Engineer: The target is adhesin HecA 20-residue repeat X2, from Burkholderiaceae.

Target sequence: MTNDGLDHIGDRHLDSTVNASQFTISEGDLTNLLRSPNTVSTPVSRTIQSGGSINYVREVNAGQVIGTDKFNNYQPTSTMTVITDKYGNLVTAFPGKLK

Starting nanobody, numbered sequentially along the chain: EVQLVESGGGLVQPGGSLTLSCAASGFTISFEIMAWYRQAPGKKRELVAGIDIDGETKYADSVKGRFTISRDNAKNSVYLQMNSLRAEDTAVYYCAAMPHVVMRGKPRPVYWGQGTLVTVSS

Here is the predicted structure of the unmutated complex.
């Protein structure tokens, strides 16, 4: 688990709301989006090596703004990257494209 | 269990070099922002270097040109190459992992290592 006591008061650089992309939809809406036919039918755009395994990348057009993209100056985006393992389990998802 | 374990610290002369390593277990670093922080006695912890999931790097002004952060996602490890070391680089160095993405209104914790001491002394 985290060792938050080392840096919990003064380190604004690692405040996740400042230094990260952010989903701006609810957790429930994100869950529905991830299971949606639009998401599951999006073709894999590429594969990547991650921690000794292969992951599959989908760049999903969500049809609505779903968050802010750190790699595009925190601009709103309707594109979502979805990463799955070879068994189809969700590894992660985030707003924007994986560059 | 999530762990970050730093190694490579030690005593080094001014002008010398060290390589710090950070091995992660219990999670993959591939989709985390990885960073090195340092804390000298009596000072607050400061960012030294960070590297995002696409490989984009950021450095504190005091270390630019001397330090290089890198990641090896296949080995689940992050490194800090420190060159041209100075006395003011003396500190405990911490590896950190923070999420690349968060849910609105739901802050996510940063994972920290236990630290490795670097002493730069004549």
């Amino acid at each position: 688990m985290t060792n938050d006591g080392l840096d919990h008061i003064g380190d604004r650089h690692l405040d996740s709301t400042v230094n990260a992309s952010q989903f701006t939809i609810s957790e429930g809406d994100l869950t529905n989006l991830l299971r949606s036919p639009n998401t599951v039918s999006t073709p894999v755009s590429r594969t990547i090596q991650s921690g000794g395994s292969i992951n599959y990348v989908r760049e999903v057009n969500a049809g609505q703004v779903i968050g802010t993209d750190k790699f595009n100056n925190y601009q709103p985006t309707s594109t979502m990257t979805v990463i799955t393992d070879k068994y189809g389990n969700l590894v992660t998802a985030f707003p924007g494209k994986l560059k | 269990e999530v762990q970050l374990v730093e190694s490579g610290g030690g005593l080094v002369q001014p002008g010398g070099s060290l390589t710090l390593s950070c091995a992660a277990s219990g999670f993959t670093i591939s989709f985390e922002i990885m960073a090195w922080y340092r804390q000298a006695p009596g000072k607050k912890r400061e960012l030294v270097a960070g590297i995002d999931i696409d490989g984009e790097t950021k450095y504190a002004d005091s270390v630019k040109g001397r330090f290089t952060i890198s990641r090896d996602n296949a080995k689940n490890s992050v490194y800090l190459q420190m060159n041209s070391l100075r006395a003011e680089d003396t500190a405990v160095y911490y590896c950190a992992a923070m999420p690349h993405v968060v849910m609105r209104g739901k802050p996510r914790p940063v994972y920290w290592g236990q630290g490795t001491l670097v002493t730069v002394s004549s």

Analyst: All structures and outcomes here are computed predictions, judged at the binding interface, rather than measurements.

Engineer: The first step is T28N/H100A/R104L. Binder T28 hydrogen-bonds to target S50. H100 and R104 pair backbones with target S21 and F23, and lie against target F94 and Q22, respectively. Is this version a better binder?

Analyst: No, it is predicted to be poorer, so the start remains the working design. No reliable pose emerges, and the three replacements cannot be judged separately.

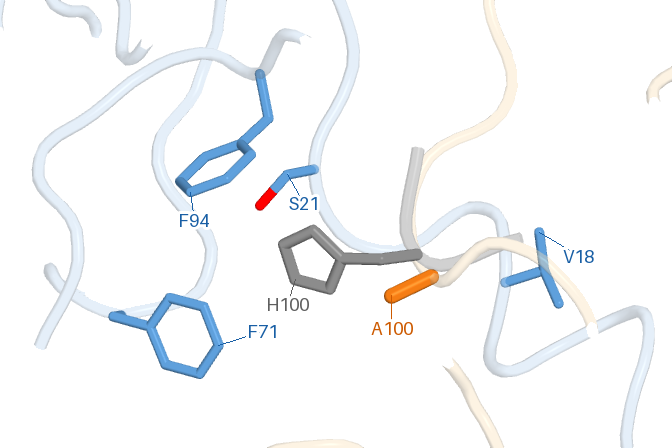
H100A beside target S21, F71 and F94, with the old side chain gray, the new one orange and target residues blue. Dashes in these pictures mark polar contacts in a single prediction; the text goes by what most predictions agree on, which may be fewer bonds.

Engineer: Binder R104 rests against target Q22 and bonds to the backbone of target F23. Does R104P favour binding or disfavour it?

Analyst: It strongly favours predicted binding and enters the working design. Proline lies against target F23 and T24. It has no amide hydrogen to donate and the backbone bond disappears, but its ring may more than compensate by fitting this surface and stiffening CDR3.

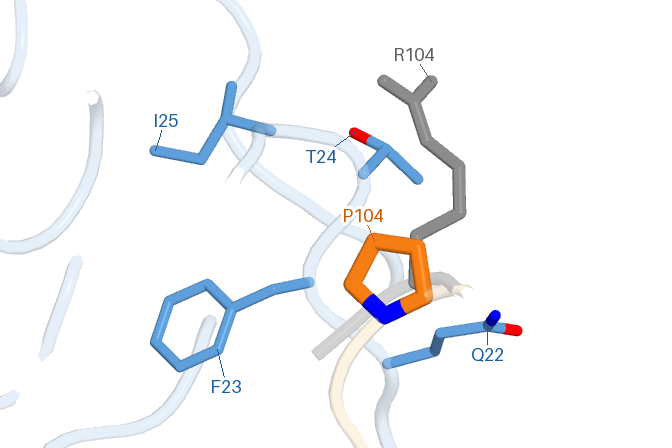
R104P beside target Q22, F23, T24 and I25.

Engineer: V110, in CDR3, has no stable target contact. Is the binder improved by V110T?

Analyst: It appears not; predicted binding worsens, and valine stays. Threonine grazes target H13 in a shifted pose, where binder M103 reaches target I9 and G10 and binder N73 bonds to target S50. These added contacts do not explain the decline.

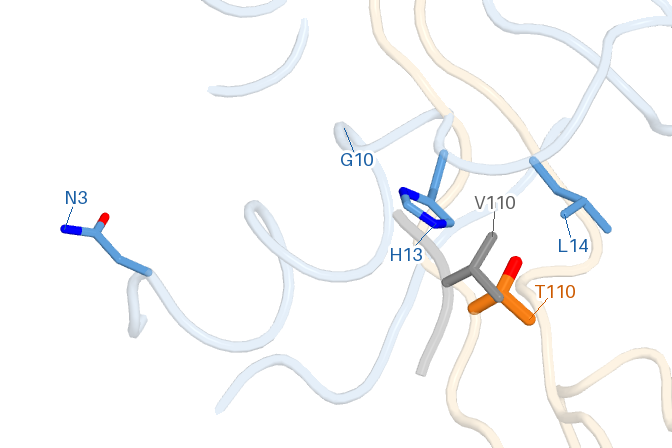
V110T with target N3, G10, H13 and L14.

Engineer: Binder R108 hydrogen-bonds to the backbone of target V18, while V110 has no regular partner. True or false: R108Q/V110T would boost affinity.

Analyst: False; computed affinity falls sharply, and the pair is dropped. The pose moves, neither new residue holds the target, and binder V101 leaves target P95. Since V110T alone costs less, losing arginine's bond probably adds to the damage.

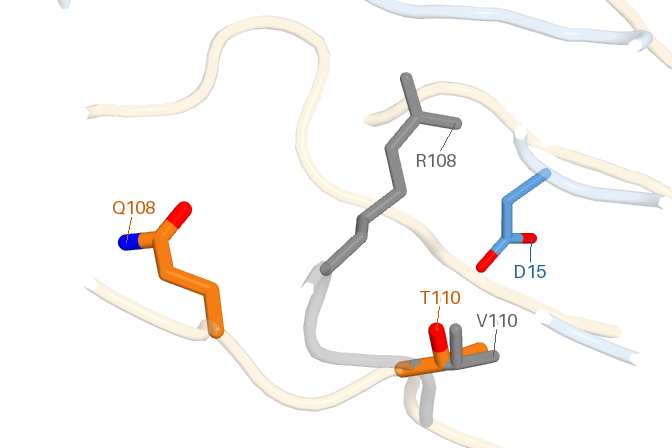
R108Q/V110T near target D15, with the old binder laid onto the new pose.

Engineer: Binder D52 forms a salt bridge with target K70 and touches F71. Binder V102 pairs backbones with target S21 and F23 and touches Q22, while binder K106 bridges to target E27. Does D52M/V102T/K106Y make a better binder?

Analyst: No, a far poorer one in the prediction, so it is set aside. Its placement is too uncertain to read contacts from. Removing both salt bridges is a plausible cause, though V102T may contribute.

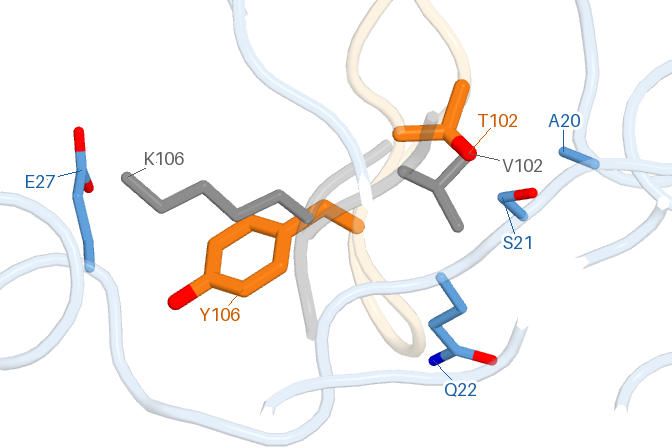
V102T/K106Y laid onto the earlier design's pose, beside target A20, S21, Q22 and E27.

Engineer: E32, in CDR1, makes no lasting contact with the target. Does E32Y favour binding or disfavour it?

Analyst: It heavily disfavours modelled binding, so glutamate stays. Tyrosine finds no partner either, yet the binder changes position. The contacts leave this loss unexplained.

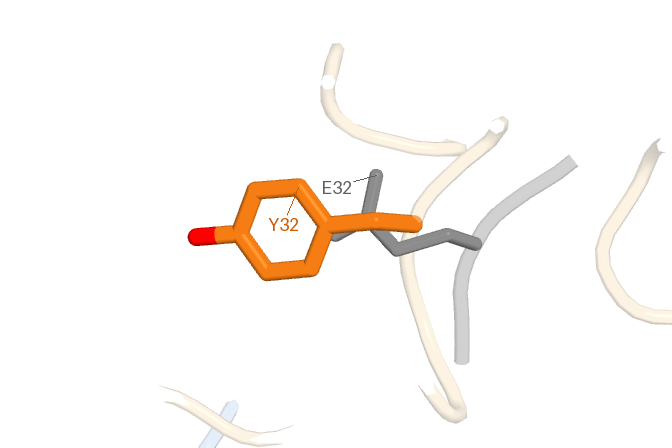
E32Y, with no target residue close enough to be drawn.

Engineer: R108N replaces the arginine that bonds to the backbone of target V18. Does it improve the binder?

Analyst: It appears not; predicted binding weakens, and R108 is kept. Asparagine makes no stable contact. Like glutamine earlier, it is probably too short to reach the target backbone.

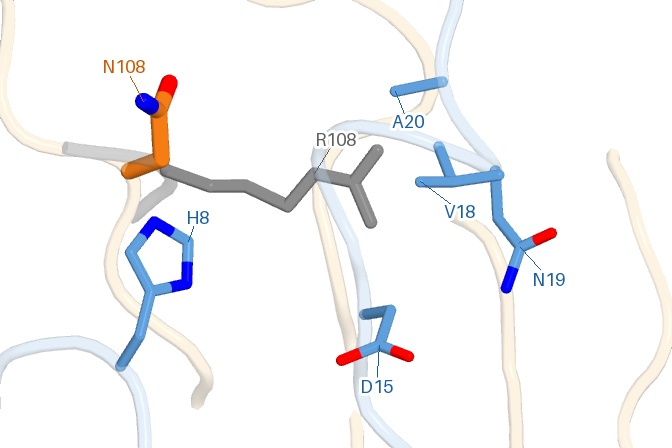
R108N with target D15, V18, N19 and A20.

Engineer: Binder K106 forms a salt bridge with target E27. True or false: K106Q would raise affinity.

Analyst: False; expected affinity goes down, so lysine remains. Glutamine still hydrogen-bonds to target E27, which suggests that the positive charge supplies something a neutral bond cannot.

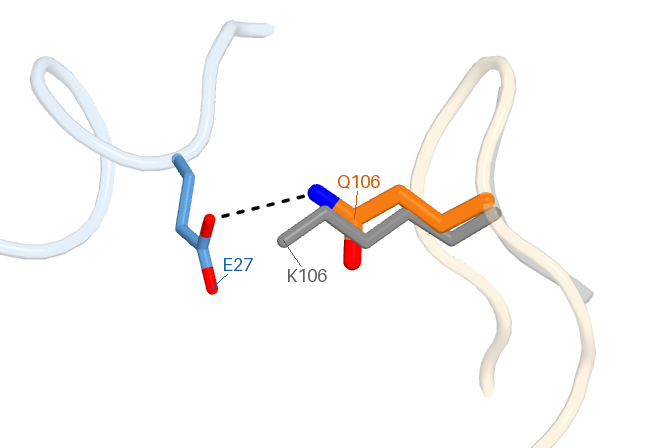
K106Q beside target E27.

Engineer: Binder S30 hydrogen-bonds to target S50, P104 rests on target F23 and T24, and K106 pairs with target E27. Is the S30M/P104L/K106T version a better binder?

Analyst: No, it is predicted to be much poorer and is not kept. In an altered pose, methionine meets target I48, leucine restores the backbone bond to target F23, and binder N73 bonds to target S50. Threonine loses target E27. Giving up both ring and charge may outweigh those gains, although the individual costs are unresolved.

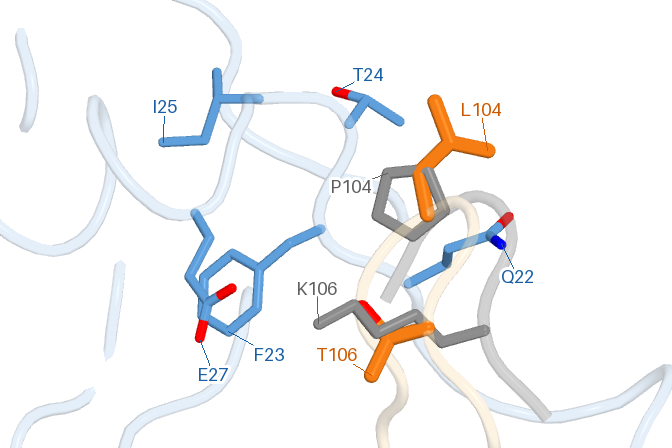
P104L/K106T with target Q22, F23, T24 and E27.

Engineer: Binder D52 contacts target K70 and F71, K106 bridges to target E27, and binder Y111 has no consistent partner. Does D52H/K106Y/Y111N favour binding or disfavour it?

Analyst: It greatly disfavours computed binding, so the working design stands. Histidine touches target K70 and F71 and bonds to the target N19 backbone, tyrosine lies against and bonds to target E27, and asparagine stays unengaged. Binder N76 gains target G51, while P104 loses target T24. Both salt bridges are gone, and neutral contacts may be inadequate substitutes.

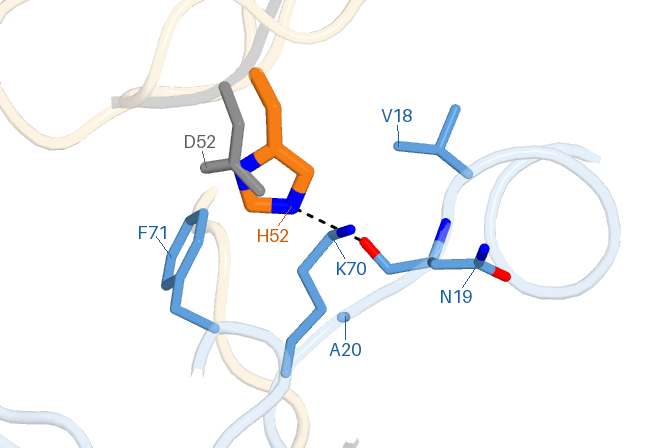
D52H among target V18, N19, K70 and F71.

Engineer: In CDR2, D54 lies against target F71 and K99, G55 has no stable contact, and K58 brushes target T17 and N19. Is the binder improved by D54Q/G55F/K58S?

Analyst: It appears so; predicted binding improves, and all three are carried forward. Glutamine keeps the old contacts and adds a hydrogen bond to the target K99 backbone. Serine bonds to target D15 and T17, while phenylalanine finds no steady partner. The new bonds may explain the gain, but no replacement can be credited alone.

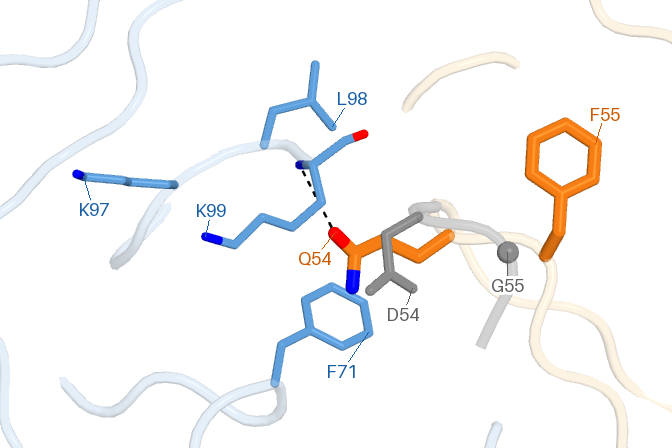
D54Q/G55F with target F71, K97, L98 and K99.

Engineer: Binder S30 bonds to target S50, and P109 in CDR3 has no lasting contact. True or false: S30R/P109K would boost affinity.

Analyst: True, modelled affinity goes up, and both join the working design. Arginine only skims target I48 and L98, and lysine holds nothing. The backbone of binder N73 switches its bond from target G51 to S50, while binder T28 loses its bond to that serine. These exchanges do not clearly account for the gain.

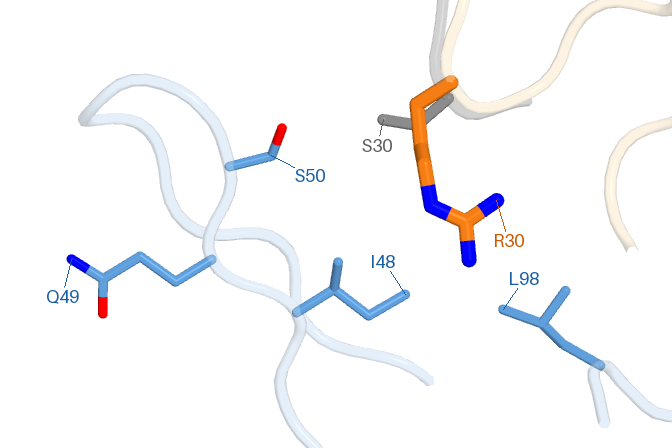
S30R near target I48, Q49, S50 and L98.

Engineer: Binder S58 now bonds to target T17. Binder V102 sits against target A20 and Q22 and pairs backbones with target S21 and F23. Does S58I/V102I give a better binder?

Analyst: No, a far poorer one by prediction, and neither is retained. I58 loses the hydrogen bond, and I102 keeps its backbone pairing but loses its packing. As the pose shifts, binder Q54 loses its bond to target K99, although binder Y37 meets target L14 and H100 adds a bond to target S21. Extra bulk may fit badly at either site.

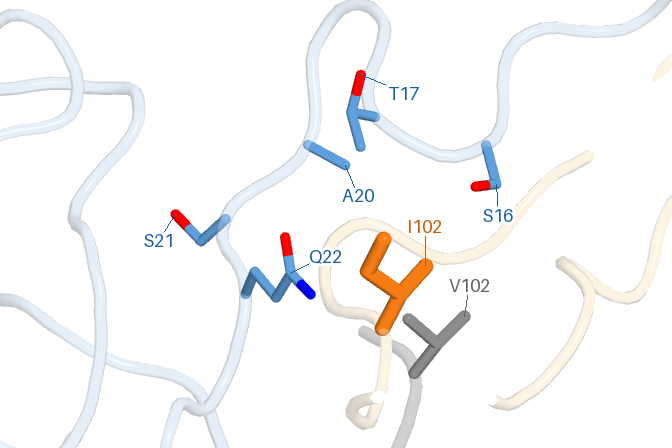
V102I beside target A20, S21 and Q22.

Engineer: G50, in CDR2, lightly touches target T17 and V18. Does G50D favour binding or disfavour it?

Analyst: It strongly disfavours predicted binding, so glycine stays. Aspartate gains no stable partner, and the binder moves. Its I33 and L47 leave target V18, and D52 stops packing against target K70, despite new bonds from H100 to target S21 and R108 to target N19. A charged side chain probably suits the nonpolar surroundings of target V18 poorly.

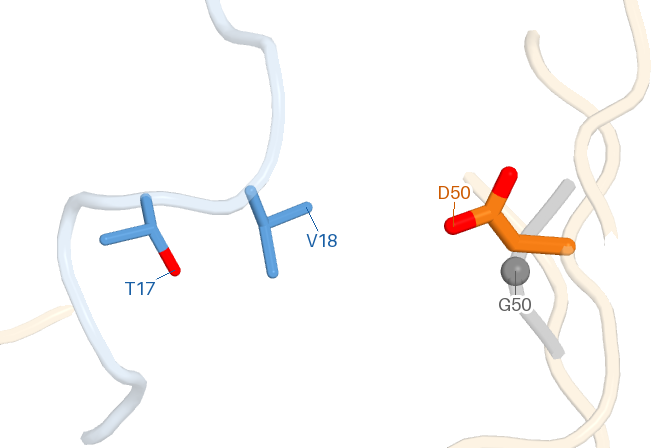
G50D beside target T17 and V18.

Engineer: P99, in CDR3, only grazes target A20. Is the binder improved by P99I?

Analyst: It appears not; computed binding worsens greatly, and proline is kept. Isoleucine grazes the same residue, but binder D52 loses its packing against target K70 and Q54 its bond to target K99. Proline may be holding a loop shape that supports contacts elsewhere.

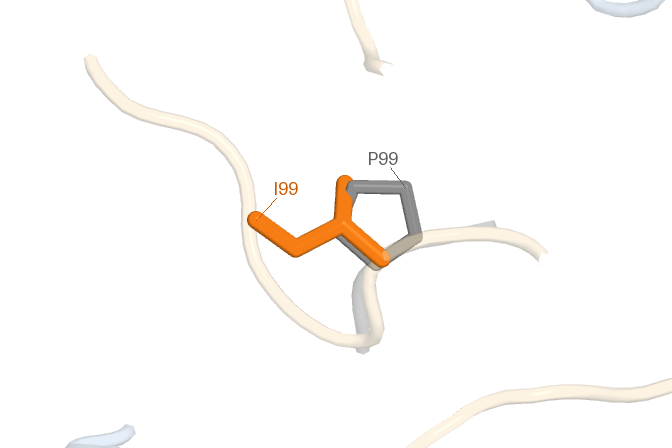
P99I, with no target residue near enough to be drawn.

Engineer: Binder H100 pairs backbones with target S21 and nestles against target K70, F71 and F94. True or false: H100A alone would raise affinity.

Analyst: False; predicted affinity drops steeply, so histidine remains. Alanine merely brushes target A20 and S21. In the shifted pose, binder Q54 bonds to target K97 and E56 meets target F71, but D52 loses packing against target K70 and S58 its bond to target T17. The histidine ring likely seats CDR3 against the target's aromatic side chains.

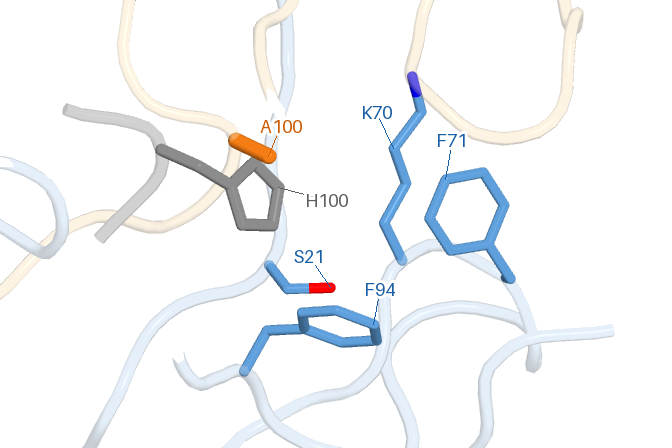
H100A with target S21, K70, F71 and F94.

Engineer: Binder F31 lies among target I48, N55, I83, V91 and T92. Binder I51 skims target T17, and P104 rests on target F23 and T24. Is the F31R/I51V/P104S version a better binder?

Analyst: No, it is expected to bind far more poorly and is discarded. There is no dependable pose. Placing a charge in a largely hydrophobic patch and removing the helpful proline are both plausible causes, but their effects are not separated.

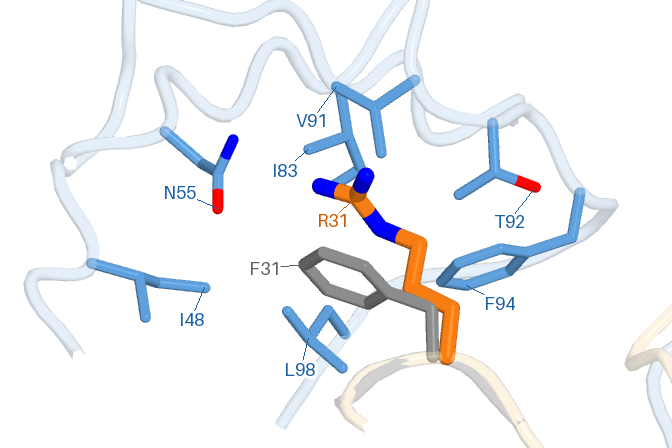
F31R laid onto the earlier design's pose, among target I48, N55, I83, V91 and T92.

Engineer: M103, in CDR3, presses against target F23, E27 and L30. Does M103W favour binding or disfavour it?

Analyst: Neither, it seems; predicted binding is about level, and methionine stays. Tryptophan keeps those partners, adds target S26 and bonds to the target I25 backbone. However, binder P104 trades target F23 for Q22, and binder V102 and D52 lose packing against target Q22 and K70, respectively. The gains and losses may cancel.

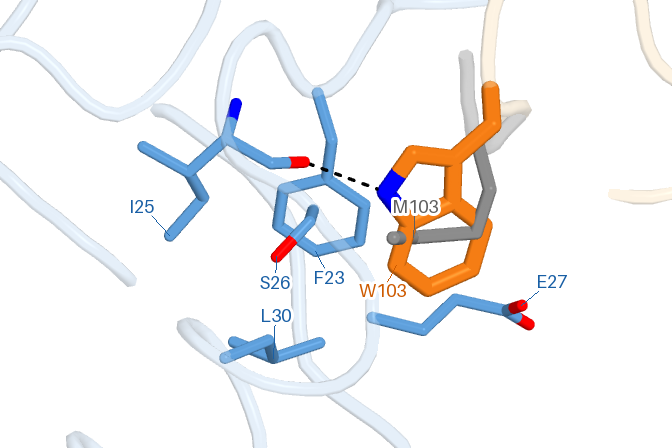
M103W with target F23, I25, S26, E27 and L30.

Engineer: Which design is best overall?

Analyst: The one carrying S30R/D54Q/G55F/K58S/R104P/P109K. It is predicted to bind far better than the start, with a confidently modelled interface.

Final sequence: EVQLVESGGGLVQPGGSLTLSCAASGFTIRFEIMAWYRQAPGKKRELVAGIDIQFETSYADSVKGRFTISRDNAKNSVYLQMNSLRAEDTAVYYCAAMPHVVMPGKPRKVYWGQGTLVTVSS

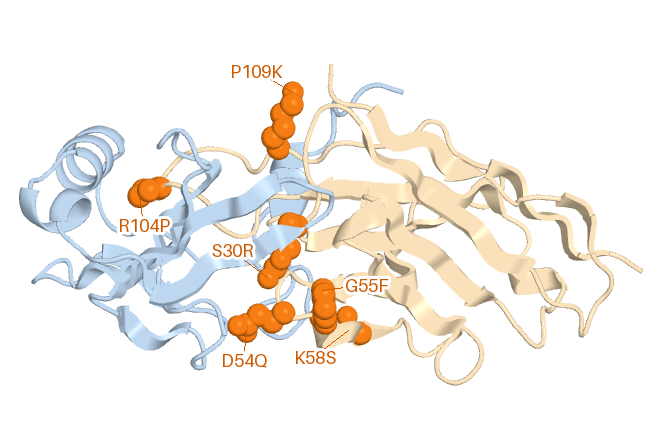
The whole final complex, with the target pale blue, the binder pale orange and side chains that differ from the start as orange spheres.

Engineer: What does this target want from a binder?

Analyst: The predictions favour a CDR3 that pairs its backbone with target S21 and F23 through H100 and V102. They prefer histidine's ring at 100, prolines at 99 and 104, a positive charge at 106 for target E27, and arginine's reach at 108. Binder V101 and M103 supply nonpolar packing, with tryptophan tolerated at 103.

Elsewhere, the favoured design sets aromatic F31 against the hydrophobic patch around target I48, acidic D52 beside target K70, and polar Q54 and S58 within bonding distance of target K99 and T17. Evidence for those positions comes only from combined replacements.

The predictions argue against removing the salt bridges, trimming H100, or putting aspartate at binder position 50 near target V18. Little contact does not make a position free to change: replacing binder E32, P99 or V110 also lowers computed binding.